# Reading a nanobody interface, one side chain at a time

The target is pyridoxamine 5'-phosphate oxidase from an unclassified Alcaligenaceae bacterium, possibly just one domain of it.

Target sequence: MTPTELETSFKQLMAQQRTGSLATITNQGLPYVSMAPFAIDRESAQFIIHISELAAHTRYLMQRPQASFMVCASEVPGEPVRGLPRVSYQVEATDLARGTPAWEAAEKHYLERFPNSAPILTELKDFHLFALKIVRARQVAGFGAAKTLALPDIQRWLQEPFAP

Starting nanobody (VHH): QVQLVESGGGLVQAGDSLRLACAASGITFSDYDMGWFRQAPGKEREYIARINSDGDYTYYADSVKGRYTISRDNAKNTAYLQMNSLKPEDTANYYCAAISFDFGPSGRSLYAYWGQGTQVTVSS

Every structure and every effect on binding described here comes from computation, not from experiment. Numbering runs sequentially along each chain, without an antibody scheme.

## The site

In the starting model, the binder's CDR3 lays Phe101, Phe103 and Leu110 against a hydrophobic patch formed by target Ile120, Leu124 and Phe127. Beside it are two acidic target residues: Glu123 pairs with framework Arg45, and Asp126 with CDR2 Arg50.

Each step makes one substitution in the binder and compares the result with the incumbent, the best design so far.

## The loops: CDR3 and CDR2

What does Ser106Gly do in CDR3?

Prediction: Binding is essentially unchanged. Neither serine nor glycine makes a steady contact with the target, so the starting design remains the incumbent.

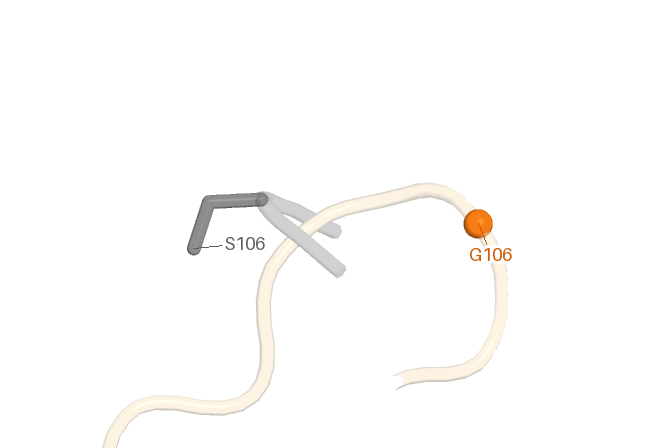
Ser106Gly, with the old binder laid onto the new pose, the old side chain gray and the new one orange; target residues, blue in these close-ups, are too distant to appear. Only one of the repeated predictions is pictured each time, with dashes for its possible hydrogen bonds; only those that persist from model to model count as bonds in the text.

How about Arg108Leu, two residues along?

Prediction: This substitution is predicted to improve binding, and it is carried forward. Arginine had no stable contact, whereas leucine packs against target Ile120 and Phe127 and hydrogen-bonds through its backbone to Ser117. A nonpolar side chain probably suits this patch better than a charged one.

The surrounding loop also engages. Binder Phe103 reaches target Phe114, the backbone of binder Pro105 bonds to target Arg18, and binder Ser106 meets target Pro115. Binder Tyr111 gives up its hydrogen bond to target Glu123.

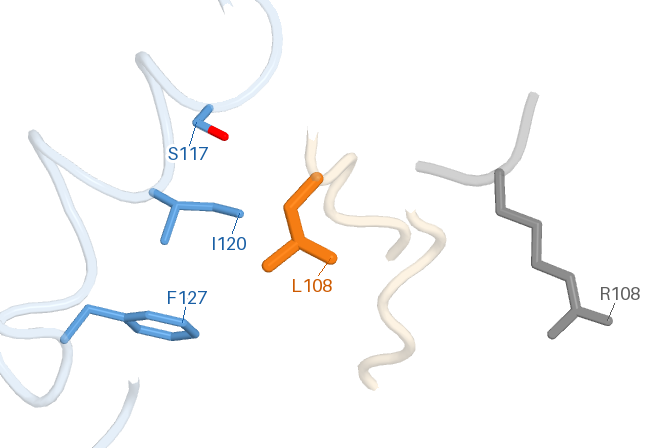
Arg108Leu beside target Ser117, Ile120 and Phe127, with the old binder laid onto the new pose.

In CDR2, what follows from Tyr59Leu?

Prediction: It is predicted to impair binding severely. Tyrosine rests on target Lys125 and Asp126. Leucine keeps Asp126 but trades Lys125 for Glu53 and Leu54, and binder Tyr47 stops packing on Asp126. A short, purely nonpolar side chain may be a poor match for these mostly charged neighbours.

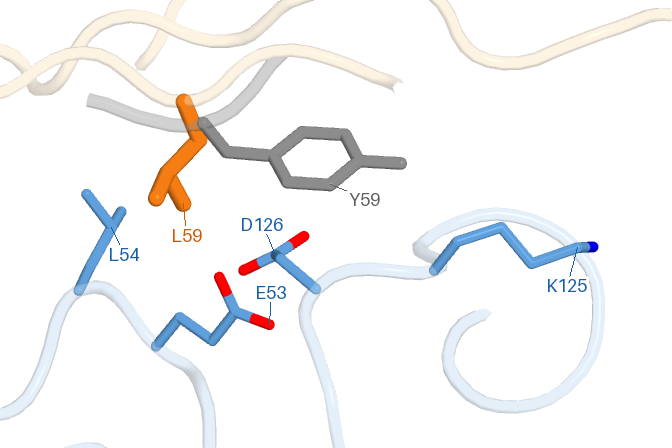
Tyr59Leu among target Glu53, Leu54, Lys125 and Asp126.

## The middle of CDR3

What happens with Ser109Leu?

Prediction: Binding is expected to weaken. Serine hydrogen-bonds to target Asn116, while leucine only packs against it. Nonpolar contact seems an inadequate replacement for a polar bond to this amide-bearing residue.

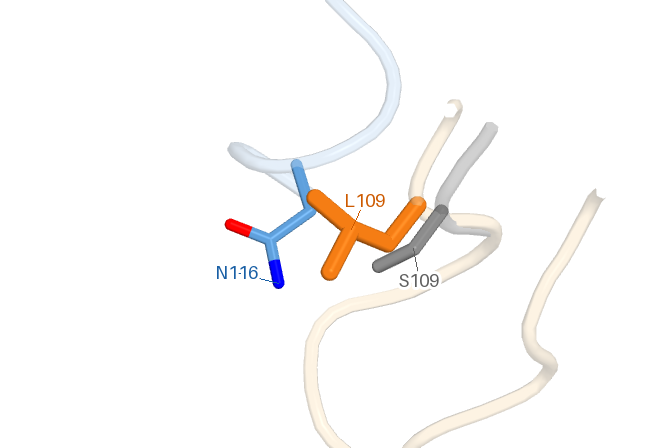
Ser109Leu next to target Asn116.

And with Phe103Gly?

Prediction: A large impairment is predicted. The phenyl ring sits against target Pro37 and Phe114, and glycine holds no lasting contact. Binder Ser106 also loses its packing on target Pro115 and its backbone bond with Asn116, while binder Tyr47 loses packing on target Asp126. Binder Pro105 picks up target Phe114 and Tyr111 regains its bond to target Glu123, without making up the loss. The ring plausibly anchors the loop around it.

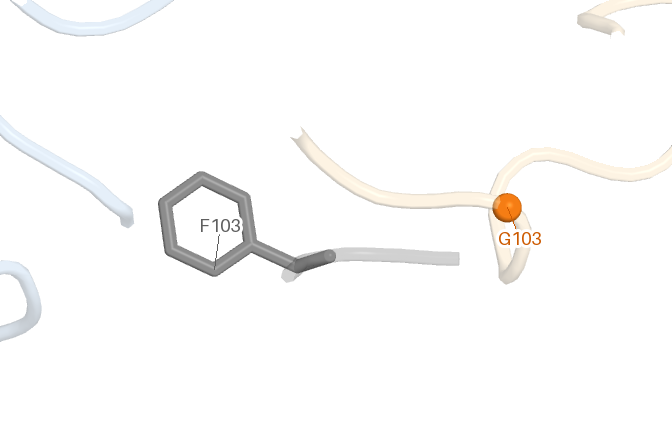
Phe103Gly, with the old binder laid onto the new pose and no target residue near enough to draw.

Where does Gly107Asp lead?

Prediction: The change is predicted to impair binding. Glycine only grazes target Phe114, Asn116 and Ser117. Aspartate adds a backbone hydrogen bond to Asn116, and the binder's Tyr111 bond to target Glu123 returns. However, three binder–target contacts disappear: Phe101 with Ile120, Phe103 with Phe114, and Pro105 with Arg18. A charged side chain here may push the loop off its seat.

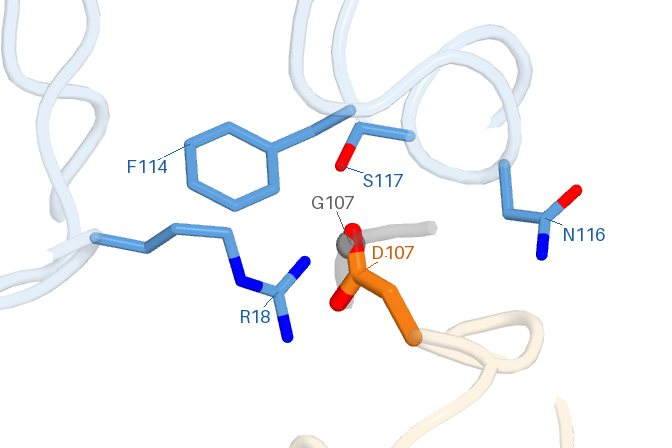
Gly107Asp near target Arg18, Phe114, Asn116 and Ser117.

What is the effect of Leu108His?

Prediction: Modelled binding gets worse. Histidine retains backbone bonding to target Ser117, now including a backbone-to-backbone bond, but it packs on Pro37 instead of Ile120 and Phe127. Together with the arginine result, this suggests that the position's value lies in covering that hydrophobic pair.

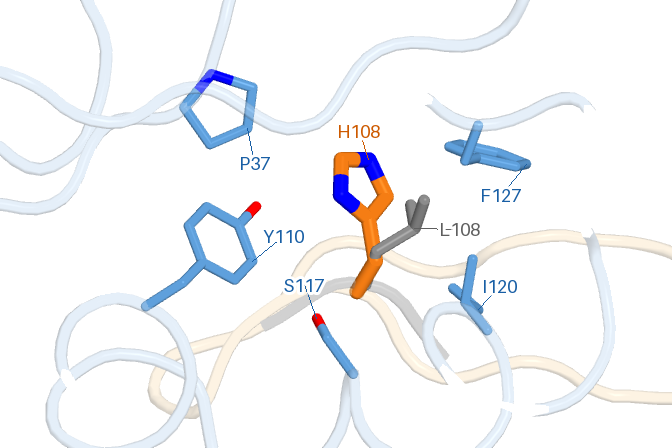
Leu108His with target Pro37, Tyr110, Ser117, Ile120 and Phe127.

## Binder positions 52 and 106

How does Asn52Ala fare in CDR2?

Prediction: It makes no clear difference to binding, and the incumbent stays. Both residues merely brush target Leu54, so there is apparently little interaction to lose.

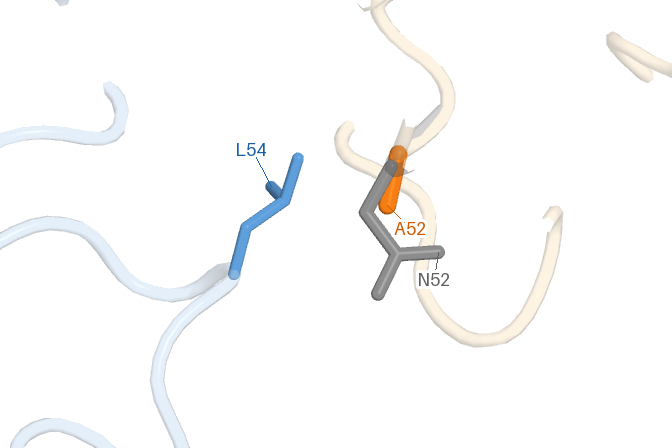
Asn52Ala near target Leu54.

In CDR3, what does Ser106Tyr do?

Prediction: Binding stays about level. In the incumbent, serine packs on target Pro115 and Asn116 and shares a backbone-to-backbone hydrogen bond with Asn116. Tyrosine does the same, and its large ring finds no new partner.

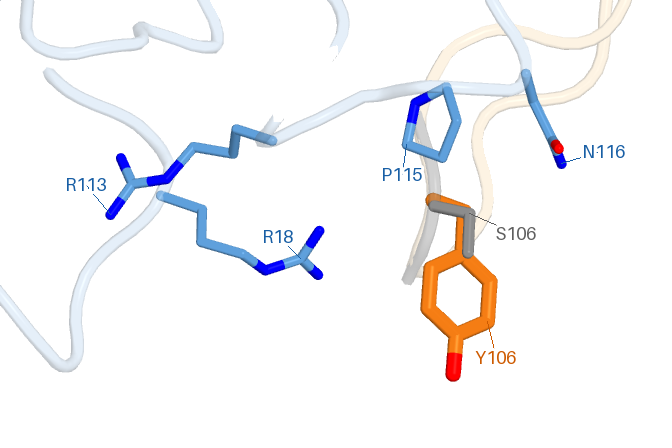
Ser106Tyr beside target Arg18, Arg113, Pro115 and Asn116.

And Ser106Thr?

Prediction: No appreciable change in binding is expected. Threonine keeps the contact with target Pro115 and the backbone bond, and swaps packing on Asn116 for another hydrogen bond to it. That exchange brings no evident benefit, so serine stays.

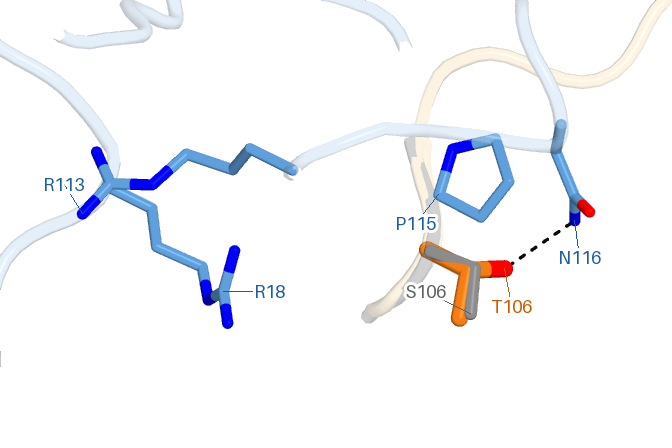
Ser106Thr beside target Arg18, Arg113, Pro115 and Asn116.

What does Ser106Gly do with Leu108 in place?

Prediction: This time it is predicted to improve binding, and the design becomes the incumbent. Glycine sheds the packing on target Pro115 and Asn116 and keeps only the backbone bond, so the contacts do not explain the gain. The same substitution was neutral while this residue stood clear of the target, which shows how an outcome can depend on earlier changes.

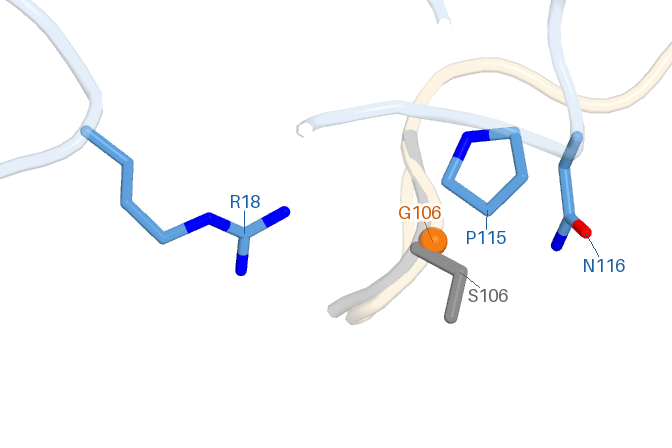
Ser106Gly near target Arg18, Pro115 and Asn116.

## Around the rim of the interface

What comes of Thr58Ala in CDR2?

Prediction: An improvement in binding is predicted, and alanine is kept. Either residue makes only glancing contact with target Leu54, and binder Leu110 actually loses its packing on target Leu124. Nothing in these contacts accounts for the benefit.

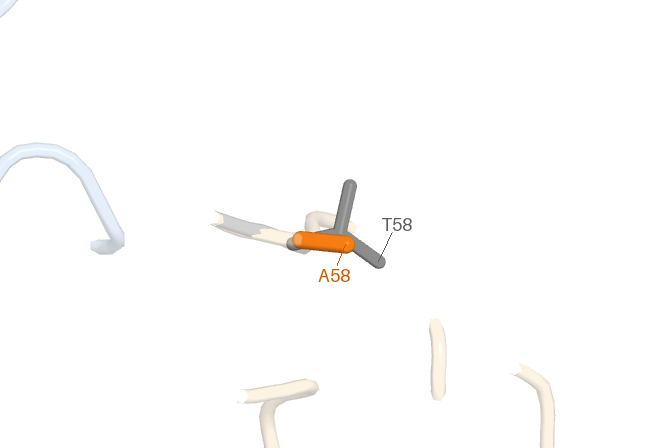
Thr58Ala, with no target residue close enough to show.

How about Ala112Tyr in CDR3?

Prediction: Binding is predicted to hold steady, so the incumbent stands. Alanine has no persistent contact. Tyrosine hydrogen-bonds to target Glu123, and binder Leu110 gains packing on target Pro119 and Leu124. The new bond may do little more than replace one with water.

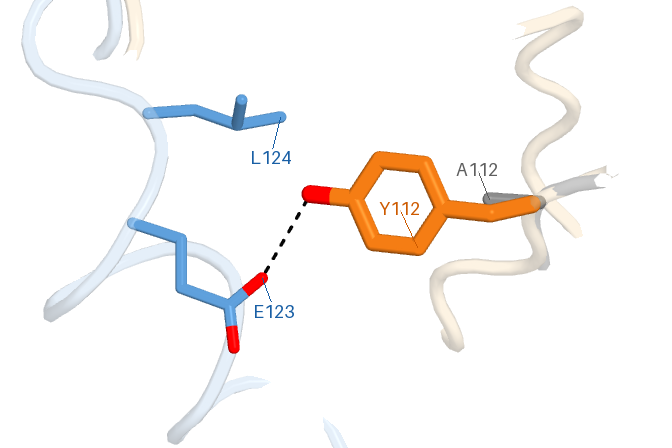
Ala112Tyr beside target Glu123 and Leu124.

What does Gly106Lys change?

Prediction: Computed binding is much the same, and glycine remains. Lysine restores packing on target Pro115 and Asn116 and preserves the backbone bond with Asn116. Every variant here since Arg108Leu shares that bond, which suggests the main chain does most of the work.

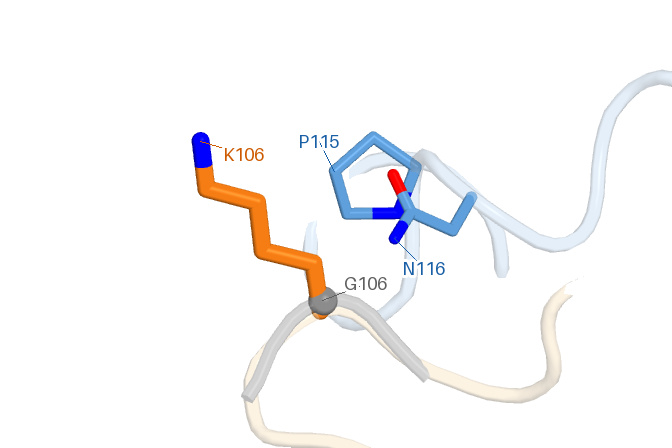
Gly106Lys next to target Pro115 and Asn116.

In CDR2, what results from Tyr59Lys?

Prediction: The effect on binding is roughly neutral, so tyrosine stays. Lysine leaves target Lys125, keeps Asp126, and packs against Glu53 with a salt bridge. Binder Asp33, Tyr47 and Arg50 gain packing on target Leu54, Lys125 and Leu124, respectively. Meanwhile, binder Arg50 loses its bond to target Ser52, and binder Leu108 leaves target Phe127. Leucine at position 59 also left Lys125 but fared far worse, so the salt bridge may be what compensates.

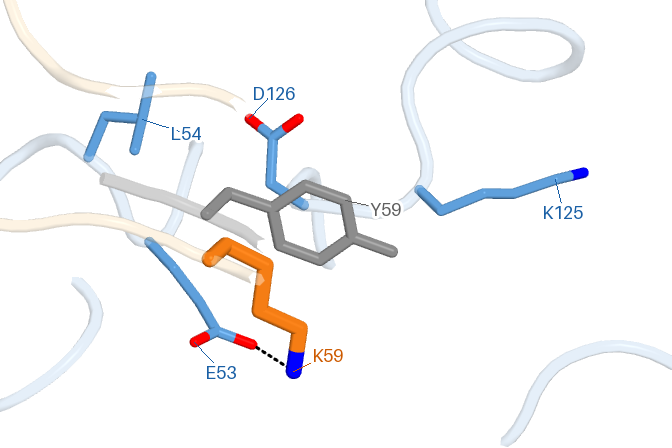
Tyr59Lys among target Glu53, Leu54, Lys125 and Asp126.

## What this target wants from a binder

The best design carries Thr58Ala + Ser106Gly + Arg108Leu. It is predicted to bind far better than the start, and its interface is modelled with confidence.

Final nanobody: QVQLVESGGGLVQAGDSLRLACAASGITFSDYDMGWFRQAPGKEREYIARINSDGDYAYYADSVKGRYTISRDNAKNTAYLQMNSLKPEDTANYYCAAISFDFGPGGLSLYAYWGQGTQVTVSS

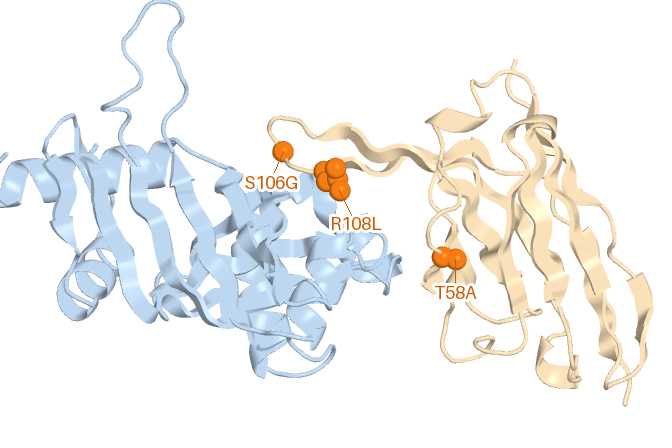
The final complex, with the target pale blue, the binder pale orange and the side chains that differ from the start as orange spheres.

The predictions favor a hydrophobic CDR3 core, with binder Leu108 on target Ile120 and Phe127, and the ring of binder Phe103 on target Pro37 and Phe114. Binder Phe101 and Leu110 also cover Ile120, though neither was varied.

Around that core they favor small residues: a hydrogen-bonding serine at binder position 109 for target Asn116, and glycine at 107. Position 106 accepts many side chains, with glycine preferred over serine. Alanine is favored at 58, for reasons that remain unclear.

On the charged side, binder position 59 suits tyrosine or lysine, both long with polar ends. Binder Arg45 and Arg50, also never varied, keep their salt bridges to target Glu123 and Asp126.

The predictions argue against removing the ring at binder position 103, placing arginine or histidine at 108, adding aspartate at 107, or putting leucine in the polar surroundings of 59 and 109. They give little reason to chase extra hydrogen bonds at the rim, least of all at the cost of hydrophobic packing.